Interviewer: How does a small protein grip a site that combines an exposed strand edge, which needs hydrogen bonds, with a helix face that mixes greasy and charged side chains? That is the problem posed by TsaE, a bacterial tRNA threonylcarbamoyladenosine biosynthesis protein.

The target sequence is MSRILNVISHSESETVGLAEKLAAFFKTGDVIVLTGDLGTGKTVFVRGLAKGMGHDEDLINSPSFTIINEYQGEKPLYHFDLYRMCDQHELYEIGWDEYLNRGGLIVVEWGEKAKNYLPSKYYQINFKLLNENEREIDISLESNE

The starting 63-residue minibinder is MSRKYYKLTLSETEDGKKKDSLNFYVDDDDEELIEKAKEIAISILTGVFGAKDVEVNLKEVEE

Folding the sequences together gives this model.
């Protein structure tokens, strides 16, 4: 595990802005796992990433029922939400391995639920509620040995 | 194993805001990553947090 960034966000606007700037750091083919409790800003962060990649952030919503939303374009974004997933076999059924090969940016909310399907290297972004207005956002590069 | 990180400080305001609210961590043998991380960290501080002056401080961290 390599630590990349630790920052405190004081609003949803800051979280969107942080993610927008960080979009330039991530490359197509990267996998980003978002962890943290409900309401800590995971989907807000995805909106910021999408904005920084040239997508319409207003189209971003959590795909908790569909498991995945695809956003096509010059830099494709594949947004997974595994909150309701009960069995990792569901990832196989929707073609997870195929998404890994498409060359877009993959963002997985509740991605710890799919640990056995993650690539050998992926980014982990943990969201921690510090108080009513502050979220700690911690980014690391993880390696599966 | 030793690691370096950038601790970026908002030099304009200390009242009610934390000076050390953003840290970038980079391996010291990856110069391309260091420059990219520094560029992005500066962009965050100036564009999101409204910092006027950004001072980059390199600290070595041992594990």

Designer: Every structure and effect on binding here is a computational prediction, not a measurement. Initially, the binder's second strand pairs with the target's edge, binder Asn23 and Tyr25 making backbone hydrogen bonds with target Asn6 and Ile4. Binder Leu22 and Phe24 cover target Leu5 and Val7, while the binder's helix lies along the target helix from Glu14 to Phe25.

Interviewer: Each candidate faces the incumbent, the best design so far. What does Y5F/S21K/I40F do?

Designer: It is predicted to improve binding and becomes the incumbent. In the binder's helix, Ile40 meets target Phe25, whereas the larger Phe40 reaches target Lys21 and Leu22. Binder Glu62 gains a backbone hydrogen bond to target Arg3, and binder Leu22 leaves target Leu5. The two strand replacements make little contact, but none of the three is tested alone.

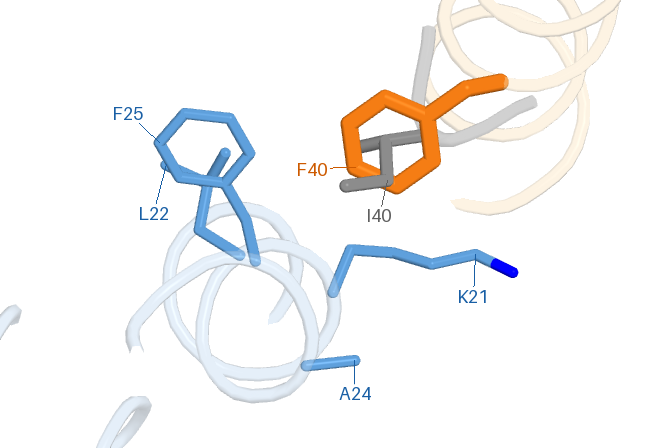
I40F near target Lys21, Leu22 and Phe25, with the old side chain gray, the new one orange and target residues blue. Throughout, dashed lines are the polar contacts of just the one model drawn; the description keeps to bonds found in a majority of the models.

Interviewer: What about K21I/L22Q/I44R?

Designer: Predicted affinity decreases sharply, and no reliable complex emerges. Binder Leu22 normally covers target Val7, and binder Ile44 sits against target Leu18 and Lys21. Polar replacements probably suit these patches poorly, especially arginine beside a lysine.

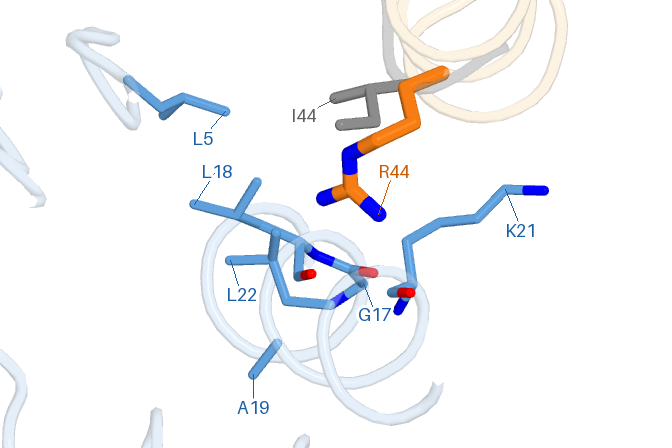
I44R overlaid on the earlier pose, near target Leu18, Lys21 and Leu22.

Interviewer: And F5L/L22V/F49Y?

Designer: This is predicted to be strongly deleterious, leaving the binder's placement uncertain. Valine shortens the side chain reaching target Val7, and tyrosine adds a hydroxyl where binder Phe49 meets target Val7 and Glu14. Either could spoil the fit.

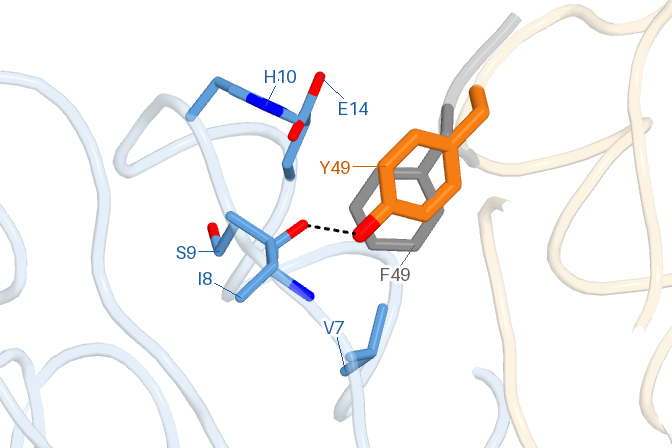
F49Y beside target Val7, Ser9 and Glu14.

Interviewer: How does V48W/E62D/E63I fare?

Designer: It is predicted to impair binding severely, with no dependable pose. Binder Val48 nestles against target Glu14, Gly17 and Leu18. Glycine lets a neighbouring helix approach closely, so tryptophan may be too bulky, though the loop replacements could contribute.

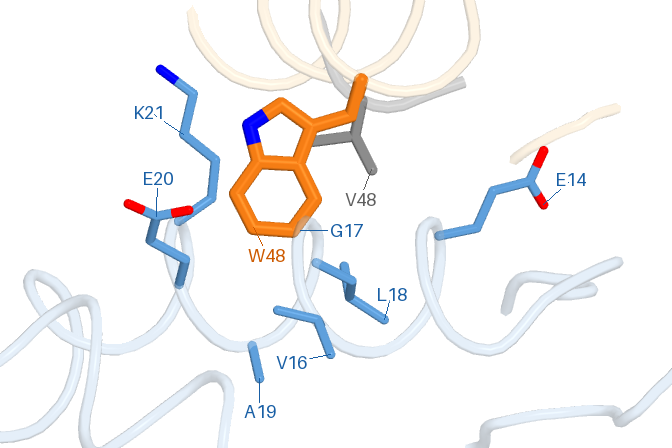
V48W overlaid on the earlier pose, near target Glu14, Gly17 and Leu18.

Interviewer: What happens with E63R alone?

Designer: Predicted affinity increases, and the replacement is kept. The binder's terminal residue only grazes target Arg3 either way, but binder Phe5 now rests against that arginine. The contacts leave the role of the charge reversal unclear.

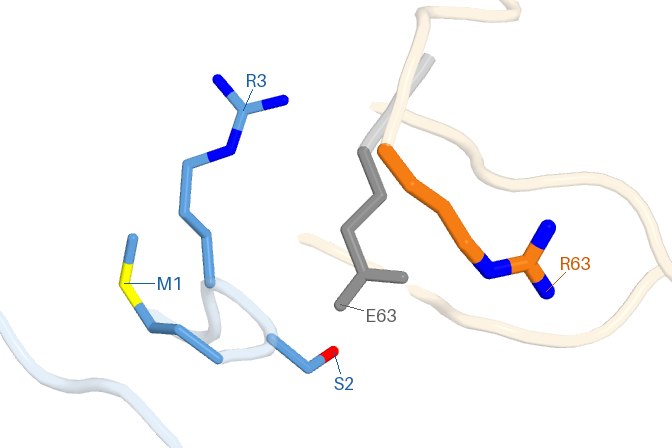
E63R beside target Met1, Ser2 and Arg3.

Interviewer: And N23Y/S43W/V48H?

Designer: Predicted affinity falls steeply, and the binder has no clear placement. Binder Asn23 ordinarily pairs with target Asn6, Ser43 brushes target Lys21, and Val48 fits against target Gly17. All three side chains grow, so crowding is plausible.

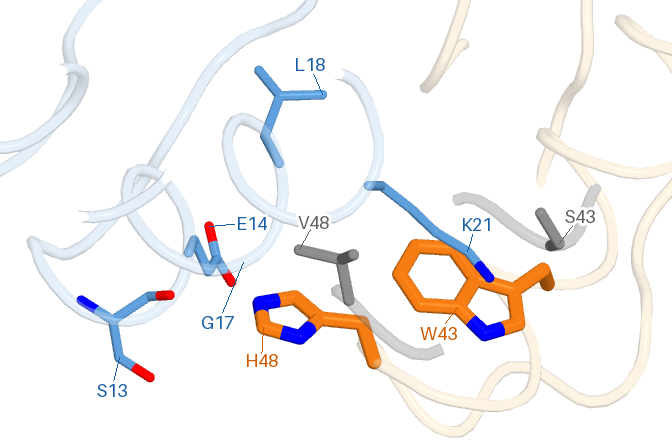
V48H and S43W overlaid on the earlier pose, near target Glu14, Gly17 and Lys21.

Interviewer: What does F24H do?

Designer: It is predicted to be deleterious. On the binder's pairing strand, histidine gains a hydrogen bond to the backbone of target Ile4 but gives up phenylalanine's contact with target Leu5. Nonpolar cover for that leucine seems worth more than the new bond.

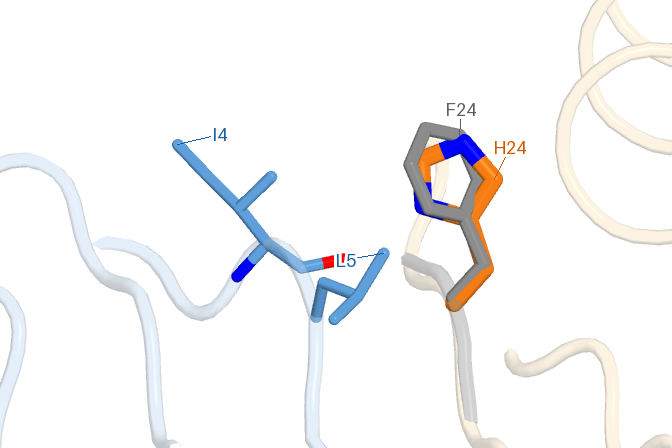
F24H beside target Ile4 and Leu5.

Interviewer: How about F5M/Y25F/K38R?

Designer: This candidate is predicted to impair binding. Binder position 25 keeps its packing and backbone pairing without the hydroxyl, and Arg38 makes no lasting contact. Binder Met5, however, only skims target Arg3. Losing the ring against that arginine may be the cost, even though binder Phe40 gains contact with target Lys21.

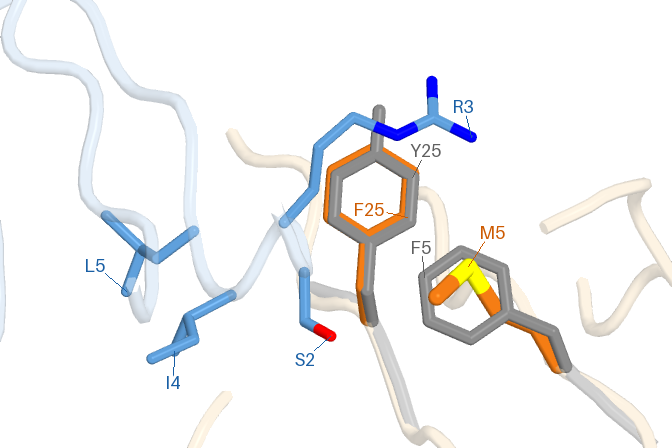
Y25F and F5M near target Arg3 and Ile4.

Interviewer: And L22Y?

Designer: Predicted affinity decreases greatly, with no trustworthy pose. This lone replacement shows that the binder position facing target Val7 is sensitive. A long ring with a polar tip presumably cannot fit where leucine does.

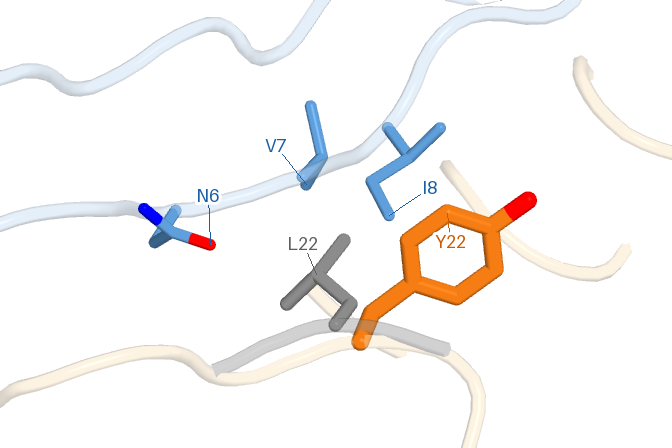
L22Y beside target Asn6, Val7 and Ile8.

Interviewer: What comes of K21P/L22I/R63E?

Designer: It is predicted to be deleterious. Binder Ile22 still covers target Val7, but Phe5 loses target Arg3 as the terminal glutamate returns. Proline may also strain the pairing strand. Binder Asp20 gains contacts with target Ile8 and His10, yet approaches the like charge of target Glu134.

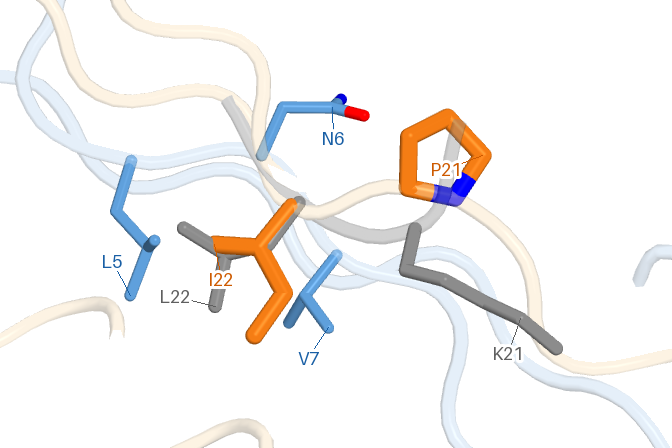
L22I and K21P near target Leu5, Asn6 and Val7.

Interviewer: And D20N/K36A/G47S?

Designer: The set is predicted to be beneficial and carries forward. None of the old residues holds a steady contact. Now binder Asn20 lightly brushes target His10, Ser47 does the same to target Lys21, and Ala36 stays out of contact. Such small differences do not explain the gain.

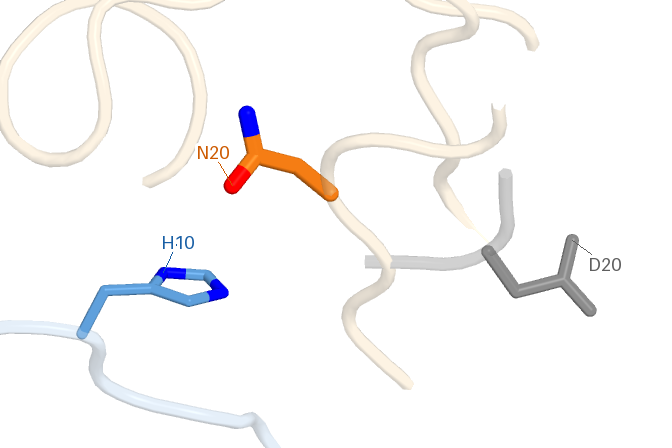
D20N near target His10, with the old binder overlaid on the new pose.

Interviewer: What does S43D do?

Designer: It is predicted to be neutral, so the incumbent stays. On the binder's helix, aspartate turns a glancing contact with target Lys21 into a salt bridge, and Val48 also reaches that lysine. The cost of pulling water away from the charges may cancel their attraction.

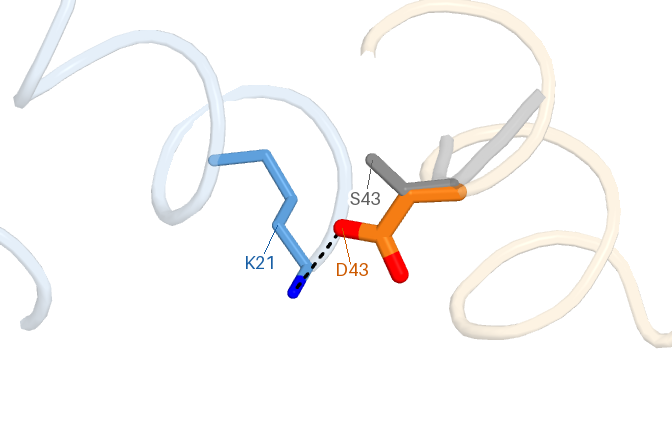
S43D beside target Lys21.

Interviewer: And E62Q?

Designer: Predicted affinity is essentially unchanged, and Glu62 stays. This binder loop residue bonds to target Arg3 through its backbone, which glutamine supplies equally well.

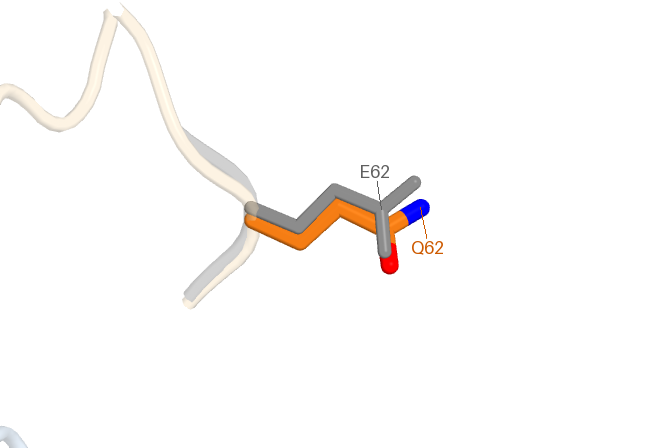
E62Q, with no target residue close enough to draw.

Interviewer: How does K19M/N23E/F40L compare?

Designer: It is predicted to impair binding greatly. Binder positions 23 and 25 lose their backbone bonds to target Asn6 and Ile4, and binder Phe24 leaves target Leu5. Binder Leu40 trades target Leu22 for Lys21 and Phe25, while Met19 loses a faint contact with target His10. Disrupted strand pairing probably outweighs the contacts gained elsewhere, though no single replacement can be blamed.

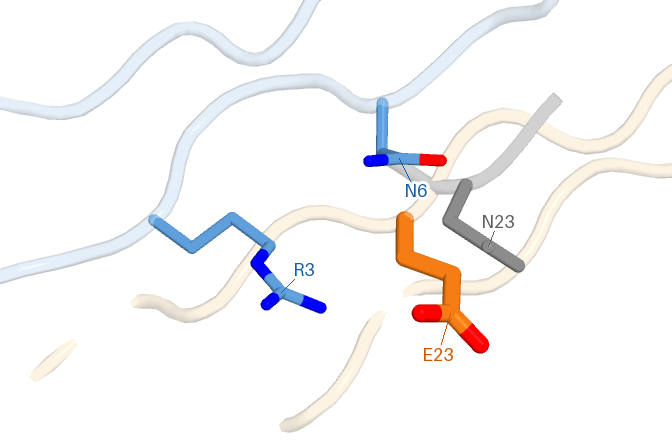
N23E near target Arg3 and Asn6.

Interviewer: What about T9S/F24M/A37R?

Designer: Predicted affinity increases, making this the incumbent. Binder Met24 gives up target Ile4 but keeps Leu5 covered, which histidine does not. Binder Arg37 reaches target Phe25, where alanine has no steady contact, and binder Phe40 adds target Lys21 and Phe25. Binder Ser9 stays off the interface. Arginine's long chain and flat cationic tip suit an aromatic neighbour, but the credit belongs to the set.

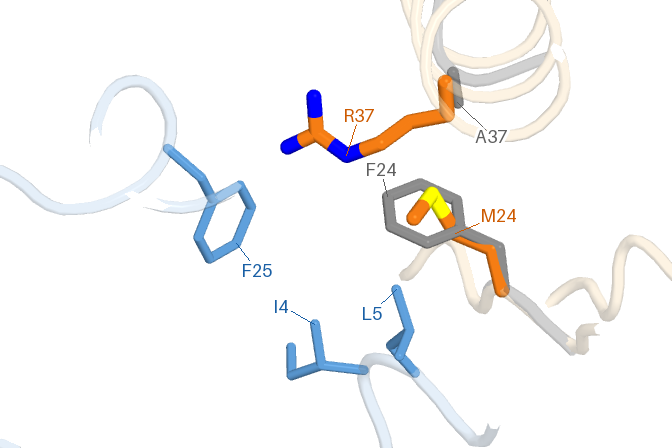
F24M and A37R near target Ile4, Leu5 and Phe25.

Interviewer: And D27L?

Designer: It is predicted to be highly deleterious, with no convincing complex. Binder Asp27 only grazes target Ser2, so contacts do not explain this. The aspartate might instead support the binder's own shape at the strand's end.

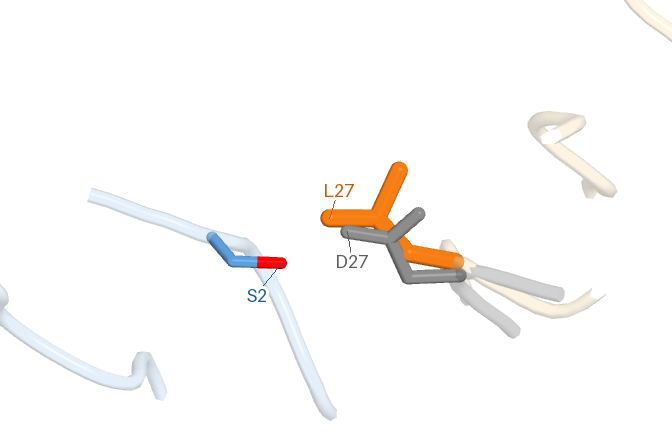
D27L overlaid on the earlier pose, near target Ser2.

Interviewer: What does S11T/N57K/R63Q give?

Designer: It is predicted to be neutral and is not adopted. Binder Gln63 bonds to the backbone of target Met1, and Phe49 gains target Ser9, but some packing against target Arg3, Leu18 and Phe25 disappears. These changes may balance. Neither strand replacement steadily contacts the target.

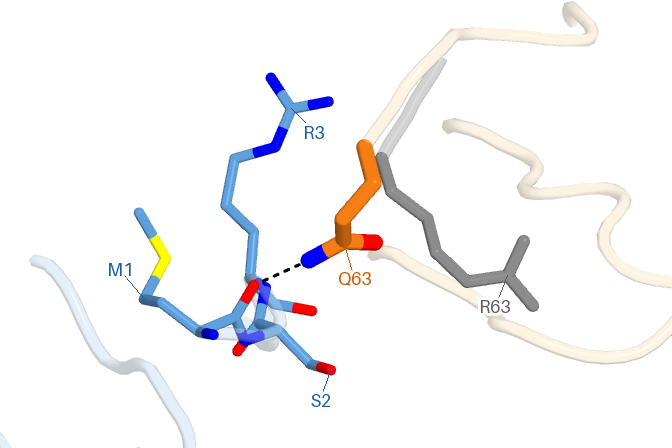
R63Q beside target Met1, Ser2 and Arg3.

Interviewer: And S43D on the present incumbent?

Designer: Predicted affinity again hardly moves, so serine stays. The salt bridge to target Lys21 returns, as does binder Val48's contact with that lysine, without an evident advantage in either background.

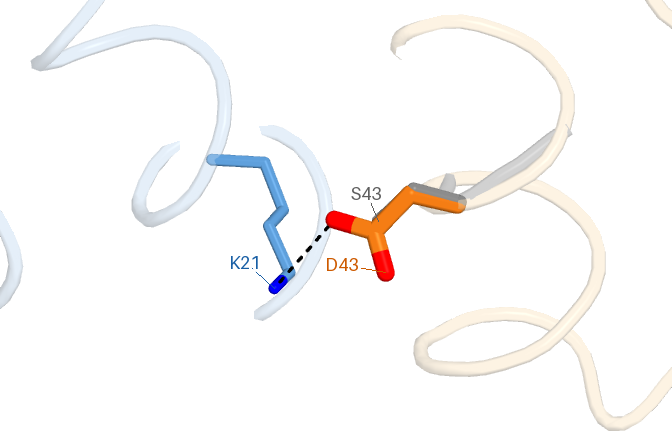
S43D next to target Lys21.

Interviewer: Which design is best overall?

Designer: The one carrying Y5F/T9S/D20N/S21K/F24M/K36A/A37R/I40F/G47S/E63R. It is predicted to bind far better than the start, with a confidently modelled interface.

Its sequence is MSRKFYKLSLSETEDGKKKNKLNMYVDDDDEELIEARKEFAISILTSVFGAKDVEVNLKEVER

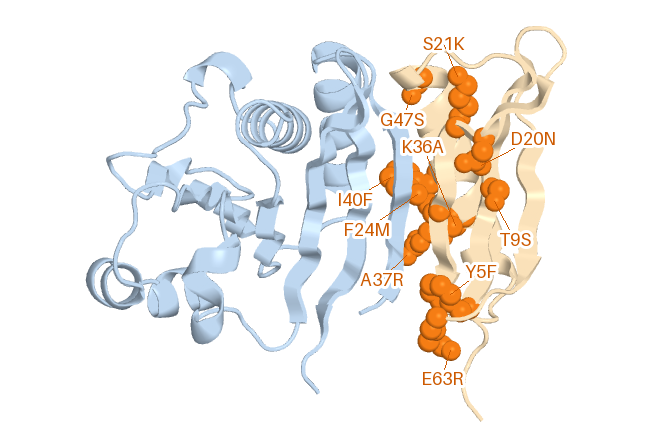
The whole final complex, with the target pale blue, the binder pale orange and side chains that differ from the start as orange spheres.

Interviewer: What does this target want from a binder?

Designer: The predictions favor an intact strand pairing, from binder Asn23 and Tyr25 to target Asn6 and Ile4, flanked by nonpolar side chains: leucine at binder position 22 against target Val7, and methionine or phenylalanine at 24 against target Leu5. Binder Phe5, Tyr25 and the Glu62 backbone gather around target Arg3.

Along the binder's helix, they favor Arg37 and Phe40 against target Phe25, hydrophobic Ile44 against target Leu18 and Lys21, compact Val48 opposite target Gly17, and Phe49 against target Val7 and Glu14, although these preferences rest on combined replacements.

They disfavor tyrosine at binder position 22, histidine at 24 and leucine at 27, and, less certainly, charge at 44 or bulk at 48. A salt bridge to target Lys21 brings no predicted gain, so preserving backbone pairing and snug nonpolar packing comes first.